The starting design was a 78-residue minibinder that lay with helices 1 and 3 against a response regulator receiver protein from Pantoea.

Target sequence: MSAKIWLVDDDTPLRESIAFLLKTLGYEVVDFAELGGFEACTPEPEAEPFSGCLLLDVPLADFNGPGWLEENKQRHPLLPVIIMDDHDIPEAYRQDAFAAFTKPLDVEQLLESIKQAMAESARRVEGWRSG

Starting binder sequence: NEEIEEEKIRKARRVVIKILIFQTIDPELALKLIKEFIEYAEKEGFKDSEKLRNIYKFFKRLEKILEERIEEKKKEKQ

On binder helix 1, R13, V16, I17 and L20 covered a largely hydrophobic surface that included target I18, F20, L21 and V107, while binder Q23 hydrogen-bonded to target S17 and the L14 backbone. Helix 3 set I55 and F58 against target F20 and gathered L62, I65 and L66 around target P13. Binder R61 and R69 formed salt bridges with target E16 and D11, respectively. All structures and effects on binding were computed, and none was tested experimentally.

## Candidate 1: Q23E

Q23E, in helix 1, ranked worse than the starting design. Glutamate still touched target P13 but lost the hydrogen bonds to L14 and S17. It also brought a negative charge close to target D11, so repulsion probably added to the cost.

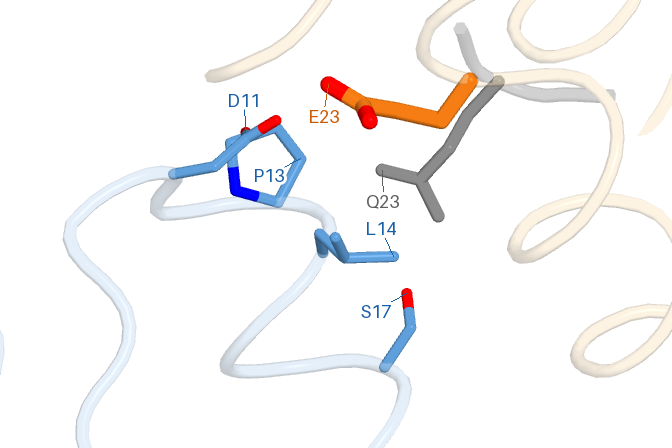
Q23E beside target D11, P13, L14 and S17, with the old side chain in gray, the new one in orange and target residues in blue. Here and below, any dashes link polar atoms that lie close in one sampled model; only those that persist from model to model count as bonds in the text.

## Candidate 2: Q23K/L66F/R69V

Q23K/L66F/R69V was predicted to bind worse than the start. Binder K23 exchanged the glutamine's hydrogen bonds for a salt bridge with target D11, while R69V removed the existing bridge to that residue. On helix 3, F66 and V69 both stayed against target P13. The relocated bridge may not have repaid the lost bonds, although no single edit could be blamed.

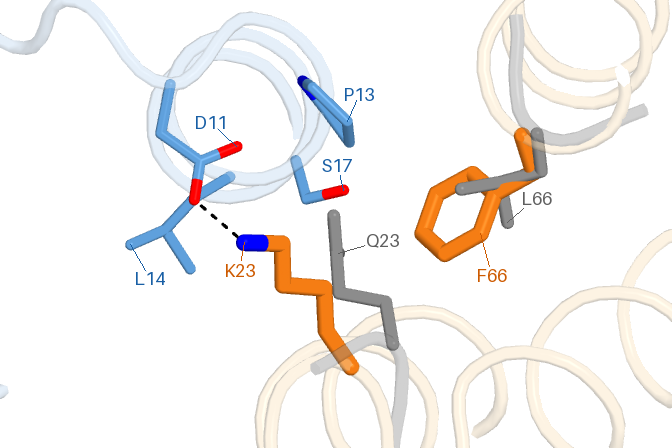
Q23K and L66F with target D11, P13, L14 and S17.

## Candidate 3: F46Y

The loop edit F46Y ranked better and became the running best. It added a hydroxyl to the ring, but neither side chain made steady contact with the target, so the interface did not explain the gain.

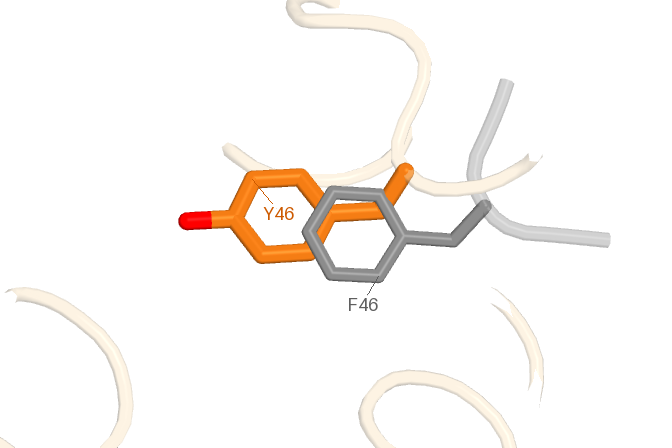
F46Y, with no target residue near enough to draw.

## Candidate 4: R13Q/L20N/R69F

Adding R13Q/L20N/R69F gave a design predicted to bind far worse. Binder Q13 kept the hydrogen bonds to target T24 but no longer reached L25. Binder N20 hydrogen-bonded to target S17 and gave up the leucine's contacts with I18 and V107, while binder F69 could not form the salt bridge to target D11. Losing hydrophobic cover and a charge pair together was a plausible cause.

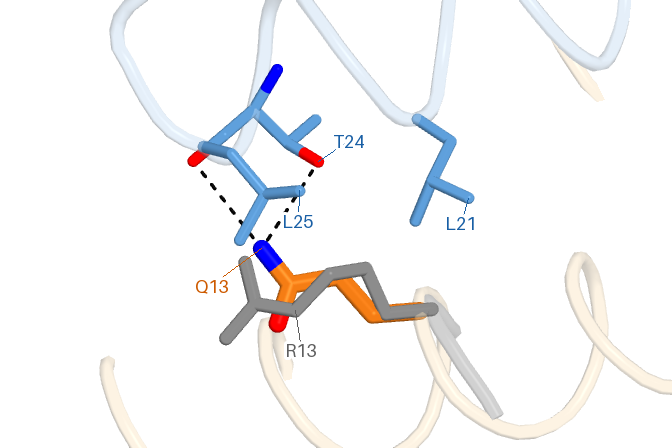
R13Q beside target L21, T24 and L25.

## Candidate 5: E6R

E6R, early in helix 1, ranked far worse than the running best. Neither residue had a steady partner on the target. The charge reversal might have affected the binder's own helix or its overall electrostatics, but the contacts offered no explanation.

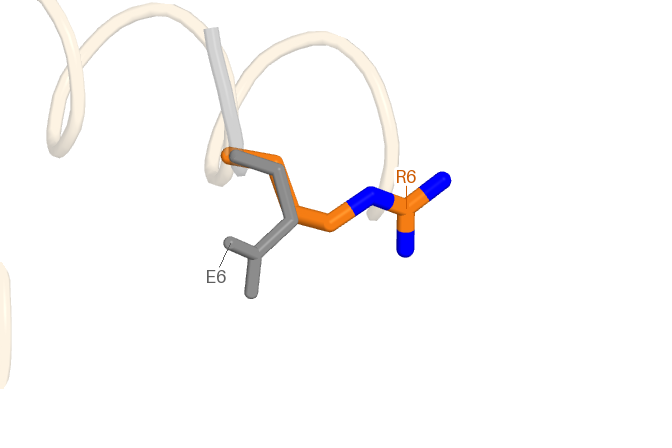
E6R, with no target residue within drawing distance.

## Candidate 6: I19Q

With I19Q in helix 1, the design was predicted to bind better. Isoleucine had only grazed target S17, whereas glutamine hydrogen-bonded to it, and giving that hydroxyl a polar partner probably helped. Elsewhere, binder I25 reached target P104 and binder I65 reached target T12, while binder F58 left target S17. The running best now carried I19Q/F46Y.

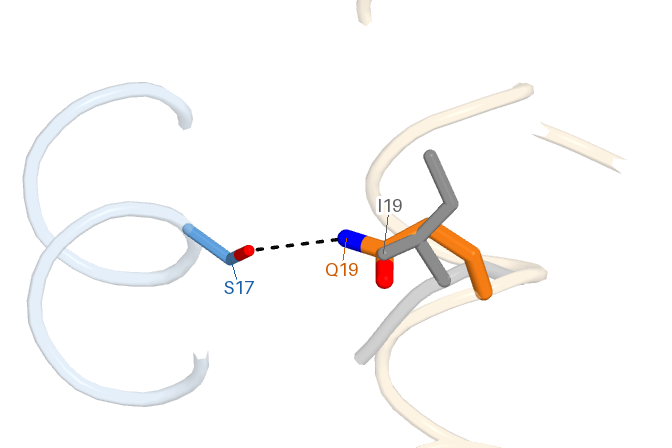
I19Q next to target S17.

## Candidate 7: Q23D

Q23D ranked far worse. In the running best, the glutamine hydrogen-bonded to target S17 and the backbone of P13 and L14. Aspartate held no steady contact, and the binder adopted a different pose. As with Q23E, an acid seemed poorly suited to the neighborhood of target D11, and the shorter side chain may have made matters worse.

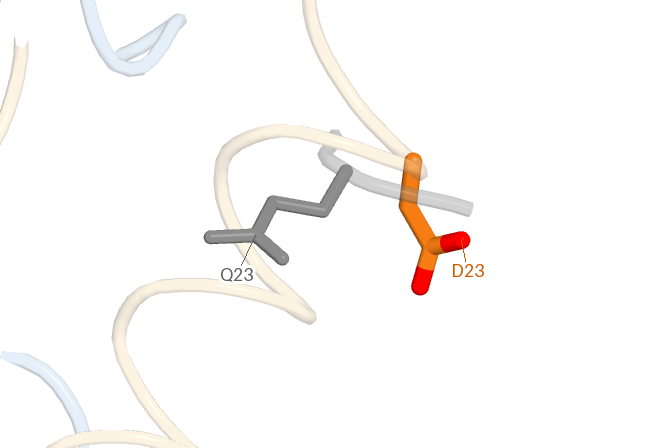
Q23D, with the old binder laid onto the new pose and no target residue close enough to draw.

## Candidate 8: F58L/R61E/R69K

The helix 3 edits F58L/R61E/R69K were predicted to bind far worse. Binder L58 still met target F20 but lost E16, and binder K69 kept the bridge to target D11 but lost P13. R61E replaced a salt bridge with a like charge beside target E16. That reversal was the likeliest liability, though it was not tested alone.

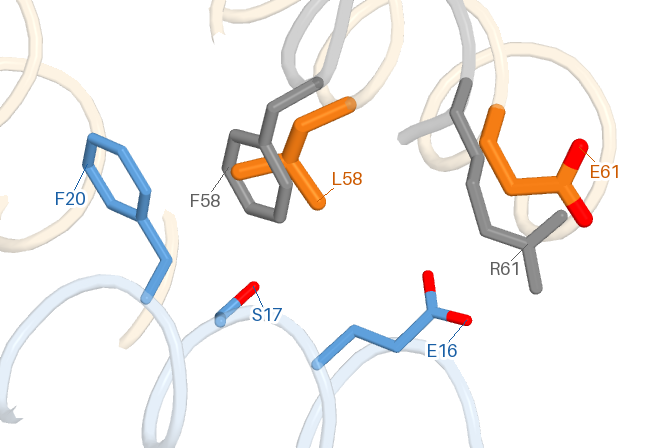
F58L and R61E with target E16, S17 and F20.

## Candidate 9: I25P

I25P, in helix 1, ranked far worse. The contact with target P104 disappeared, the pose shifted, and binder L20 came away from target I18. Proline lacks a backbone amide hydrogen and restricts the chain's geometry, so it may have distorted the helix as well as removing a contact.

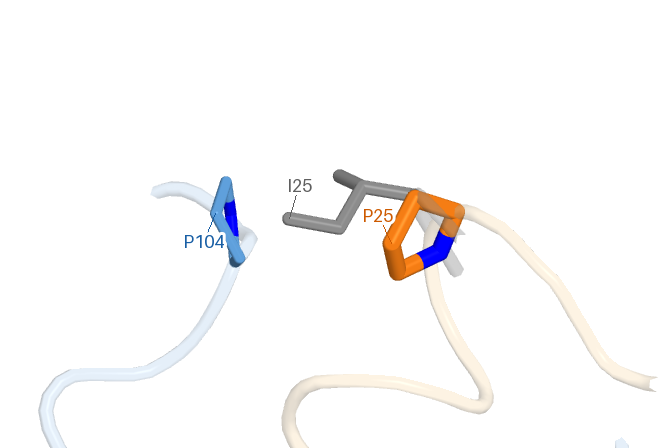
I25P and target P104.

## Candidate 10: I25L

I25L ranked about the same as the running best and was not carried forward. Leucine rested against target P104 as isoleucine had, although binder I65 lost touch with target T12. Either hydrophobic side chain appeared to serve at this position.

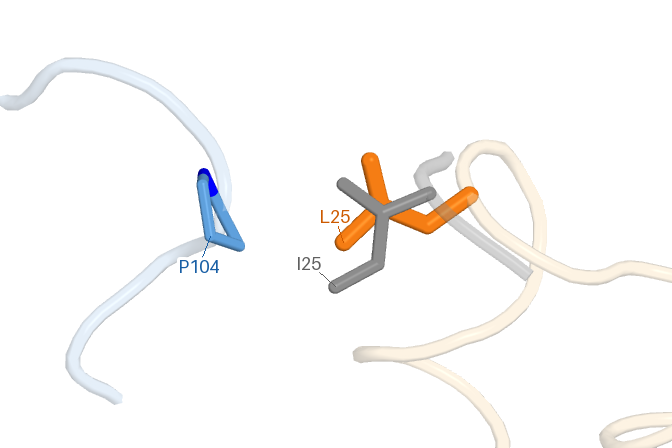
I25L and target P104.

## Candidate 11: I55V/F58I/R61Y

With I55V/F58I/R61Y on helix 3, the design was predicted to bind far worse. The original residues had covered target F20 and E16. The binder now sat differently, with V55 at target P13 and L14, and both I58 and Y61 at target L21 and V107. Smaller side chains at target F20 and the missing salt bridge may have released the helix from its earlier place.

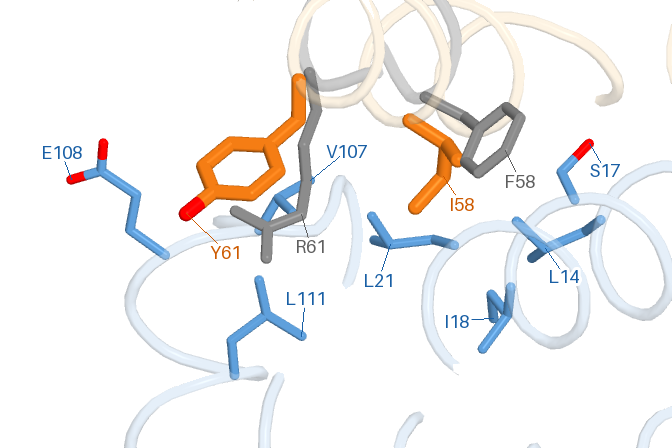
F58I and R61Y with target residues including S17, L21, V107, E108 and L111, the old binder laid onto the new pose.

## Candidate 12: R13N/I55H/R69A

R13N/I55H/R69A ranked far worse. The binder could not be placed reliably, so its new contacts were unknown. The edits shortened the side chain that had spanned target L21, T24 and L25, put a more polar one where isoleucine had met target F20, and removed the charge paired with target D11. Disturbing these separate anchors together may have left too little to define a pose.

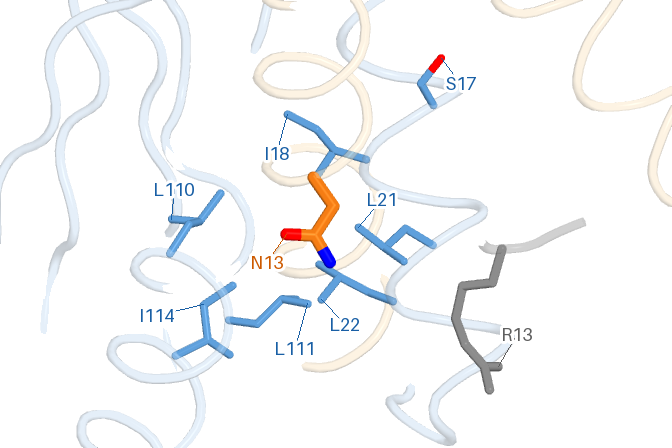
R13N, with the variant laid onto the earlier pose, among target residues including I18, L21, L22 and L111.

## Candidate 13: T24V/I25A/F58V

Predicted binding was far worse for T24V/I25A/F58V. The pose changed, and binder position 24, which had lightly touched target K103 and P104, now only brushed the target's own T24. Binder A25 lost target P104, while binder position 58 moved from target E16 and F20 to L21 and V107. Trimming hydrophobic side chains on both helices probably loosened the original fit.

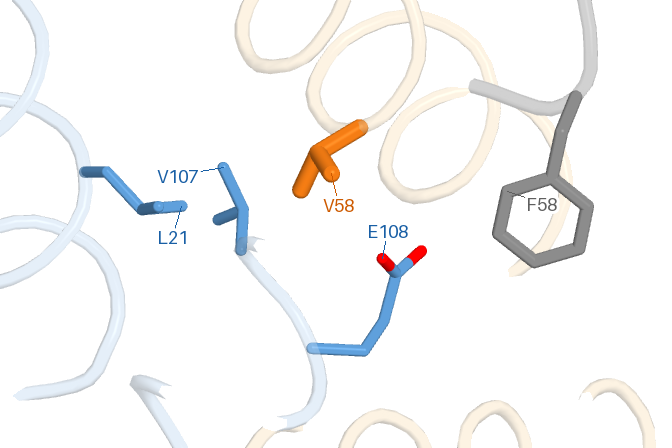
F58V with target L21, V107 and E108, the old binder laid onto the new pose.

## Candidate 14: L20R/I21V/I65L

L20R/I21V/I65L ranked far worse, and no dependable pose emerged. Before the edits, binder L20 had nestled among target L14, S17, I18 and V107, binder I21 had skimmed the target's P104 loop, and binder I65 had met target T12, P13 and E16. A charged arginine in the mostly nonpolar site of L20 was the main suspect, although the other edits could have contributed.

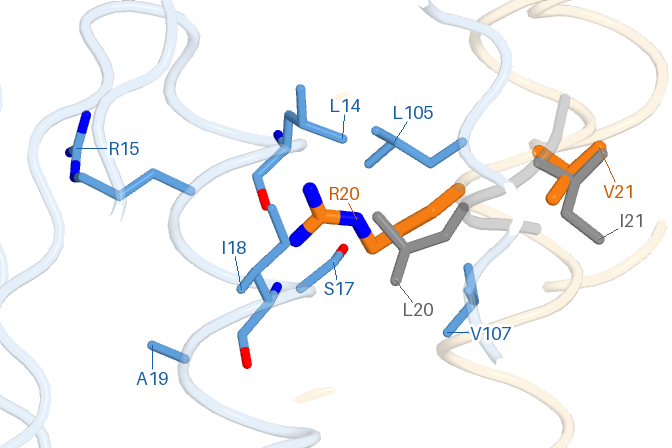
L20R and I21V, with the variant laid onto the earlier pose, near target residues including L14, S17, I18 and V107.

## Candidate 15: I21Y/R61K/I65S

I21Y/R61K/I65S was predicted to bind better and joined I19Q/F46Y in the running best. On helix 1, the larger Y21 settled against target P104, which isoleucine had scarcely reached. On helix 3, K61 preserved the salt bridge to target E16, and S65 added a hydrogen bond to it while keeping target P13 and losing T12. Binder Q23 also gained a hydrogen bond to target D11. Closer loop contact and another polar partner for E16 could both have helped, but their shares could not be separated.

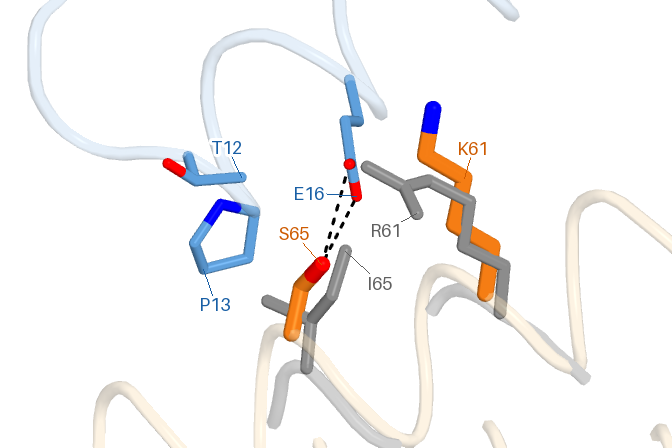
I65S and R61K with target T12, P13 and E16.

## Candidate 16: L20I/Q23V/R69K

L20I/Q23V/R69K left the ranking essentially unchanged and was not adopted. Binder I20 retained the leucine's contacts and added target L21 and L105. Binder V23 stayed against target P13 and L14 without the hydrogen bond to D11, and binder K69 maintained the salt bridge. Hydrogen bonding from position 23 therefore seemed dispensable in this combination, perhaps offset by broader hydrophobic contact.

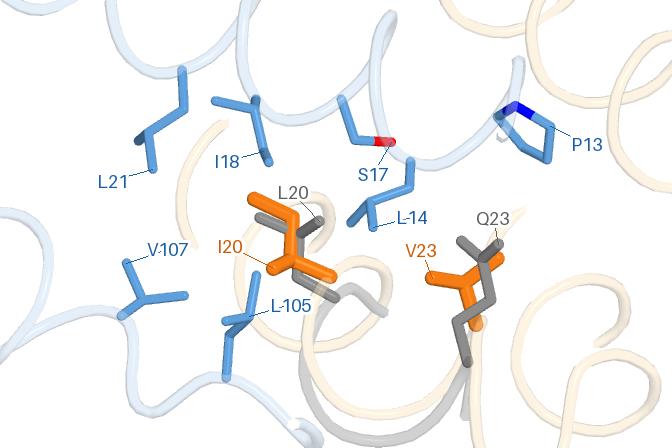
L20I and Q23V with target P13, L14, S17, I18, L21, L105 and V107.

## Candidate 17: A12W/T24V/L66I

A12W/T24V/L66I ranked worse than the running best. Binder W12 extended from target F20 to target T24, binder V24 added target P104 to its K103 contact, and binder I66 remained at target P13. Binder Q23 regained hydrogen bonds to the target, but binder V16 lost target S17 and F20, and binder R13 lost target L25. The bulky tryptophan may have lifted its neighbors away, though that edit was not isolated.

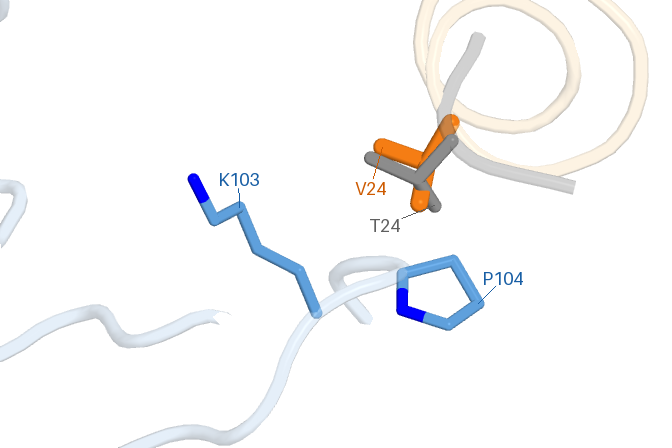
The binder edit T24V beside target K103 and P104.

## The final design

The overall best was candidate 15, carrying I19Q/I21Y/F46Y/R61K/I65S. It ranked far better than the starting design, and its interface was predicted with confidence.

Final binder sequence: NEEIEEEKIRKARRVVIKQLYFQTIDPELALKLIKEFIEYAEKEGYKDSEKLRNIYKFFKKLEKSLEERIEEKKKEKQ

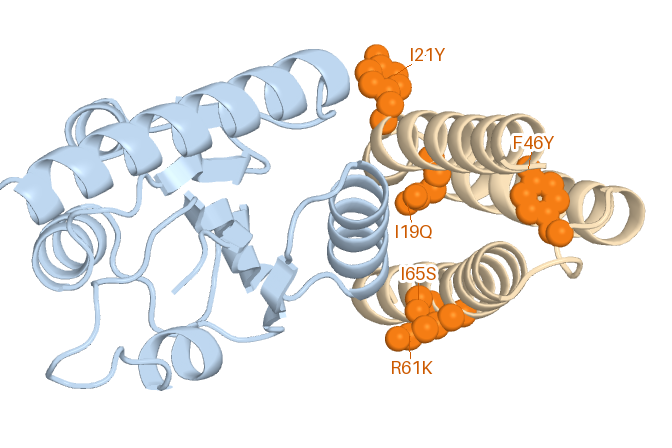
The whole final complex, with the target in pale blue, the binder in pale orange and side chains that differ from the start as orange spheres.

## What the predictions favored

The predictions favored a hydrophobic center shared between two helices. On helix 1, V16, I17 and leucine or isoleucine at position 20 covered the surface around target I18, F20, L21 and V107, flanked by a long R13 that hydrogen-bonded to target T24. Binder Y21 and isoleucine or leucine at position 25 met target P104. On helix 3, I55, F58 and F59 lay against target F20, with L62 and L66 at target P13. Every candidate that shrank binder F58 ranked far worse, although each carried other edits.

Around that center, the favored designs matched the target's polar groups: glutamine at binder position 19 for target S17, lysine or arginine at 61 and serine at 65 for target E16, and a positive side chain at 69 for target D11. Binder position 23 did best uncharged, as glutamine or, in one combination, valine. Away from the interface, tyrosine was preferred to phenylalanine at 46 and glutamate to arginine at 6, for reasons the contacts did not reveal.

The clearest things to avoid, each tested alone, were an acid at binder position 23, proline at 25 and arginine at 6. Less directly, the predictions for combined edits argued against a polar or charged residue at 20, a negative charge at 61, an uncharged residue at 69 and a bulky one at 12.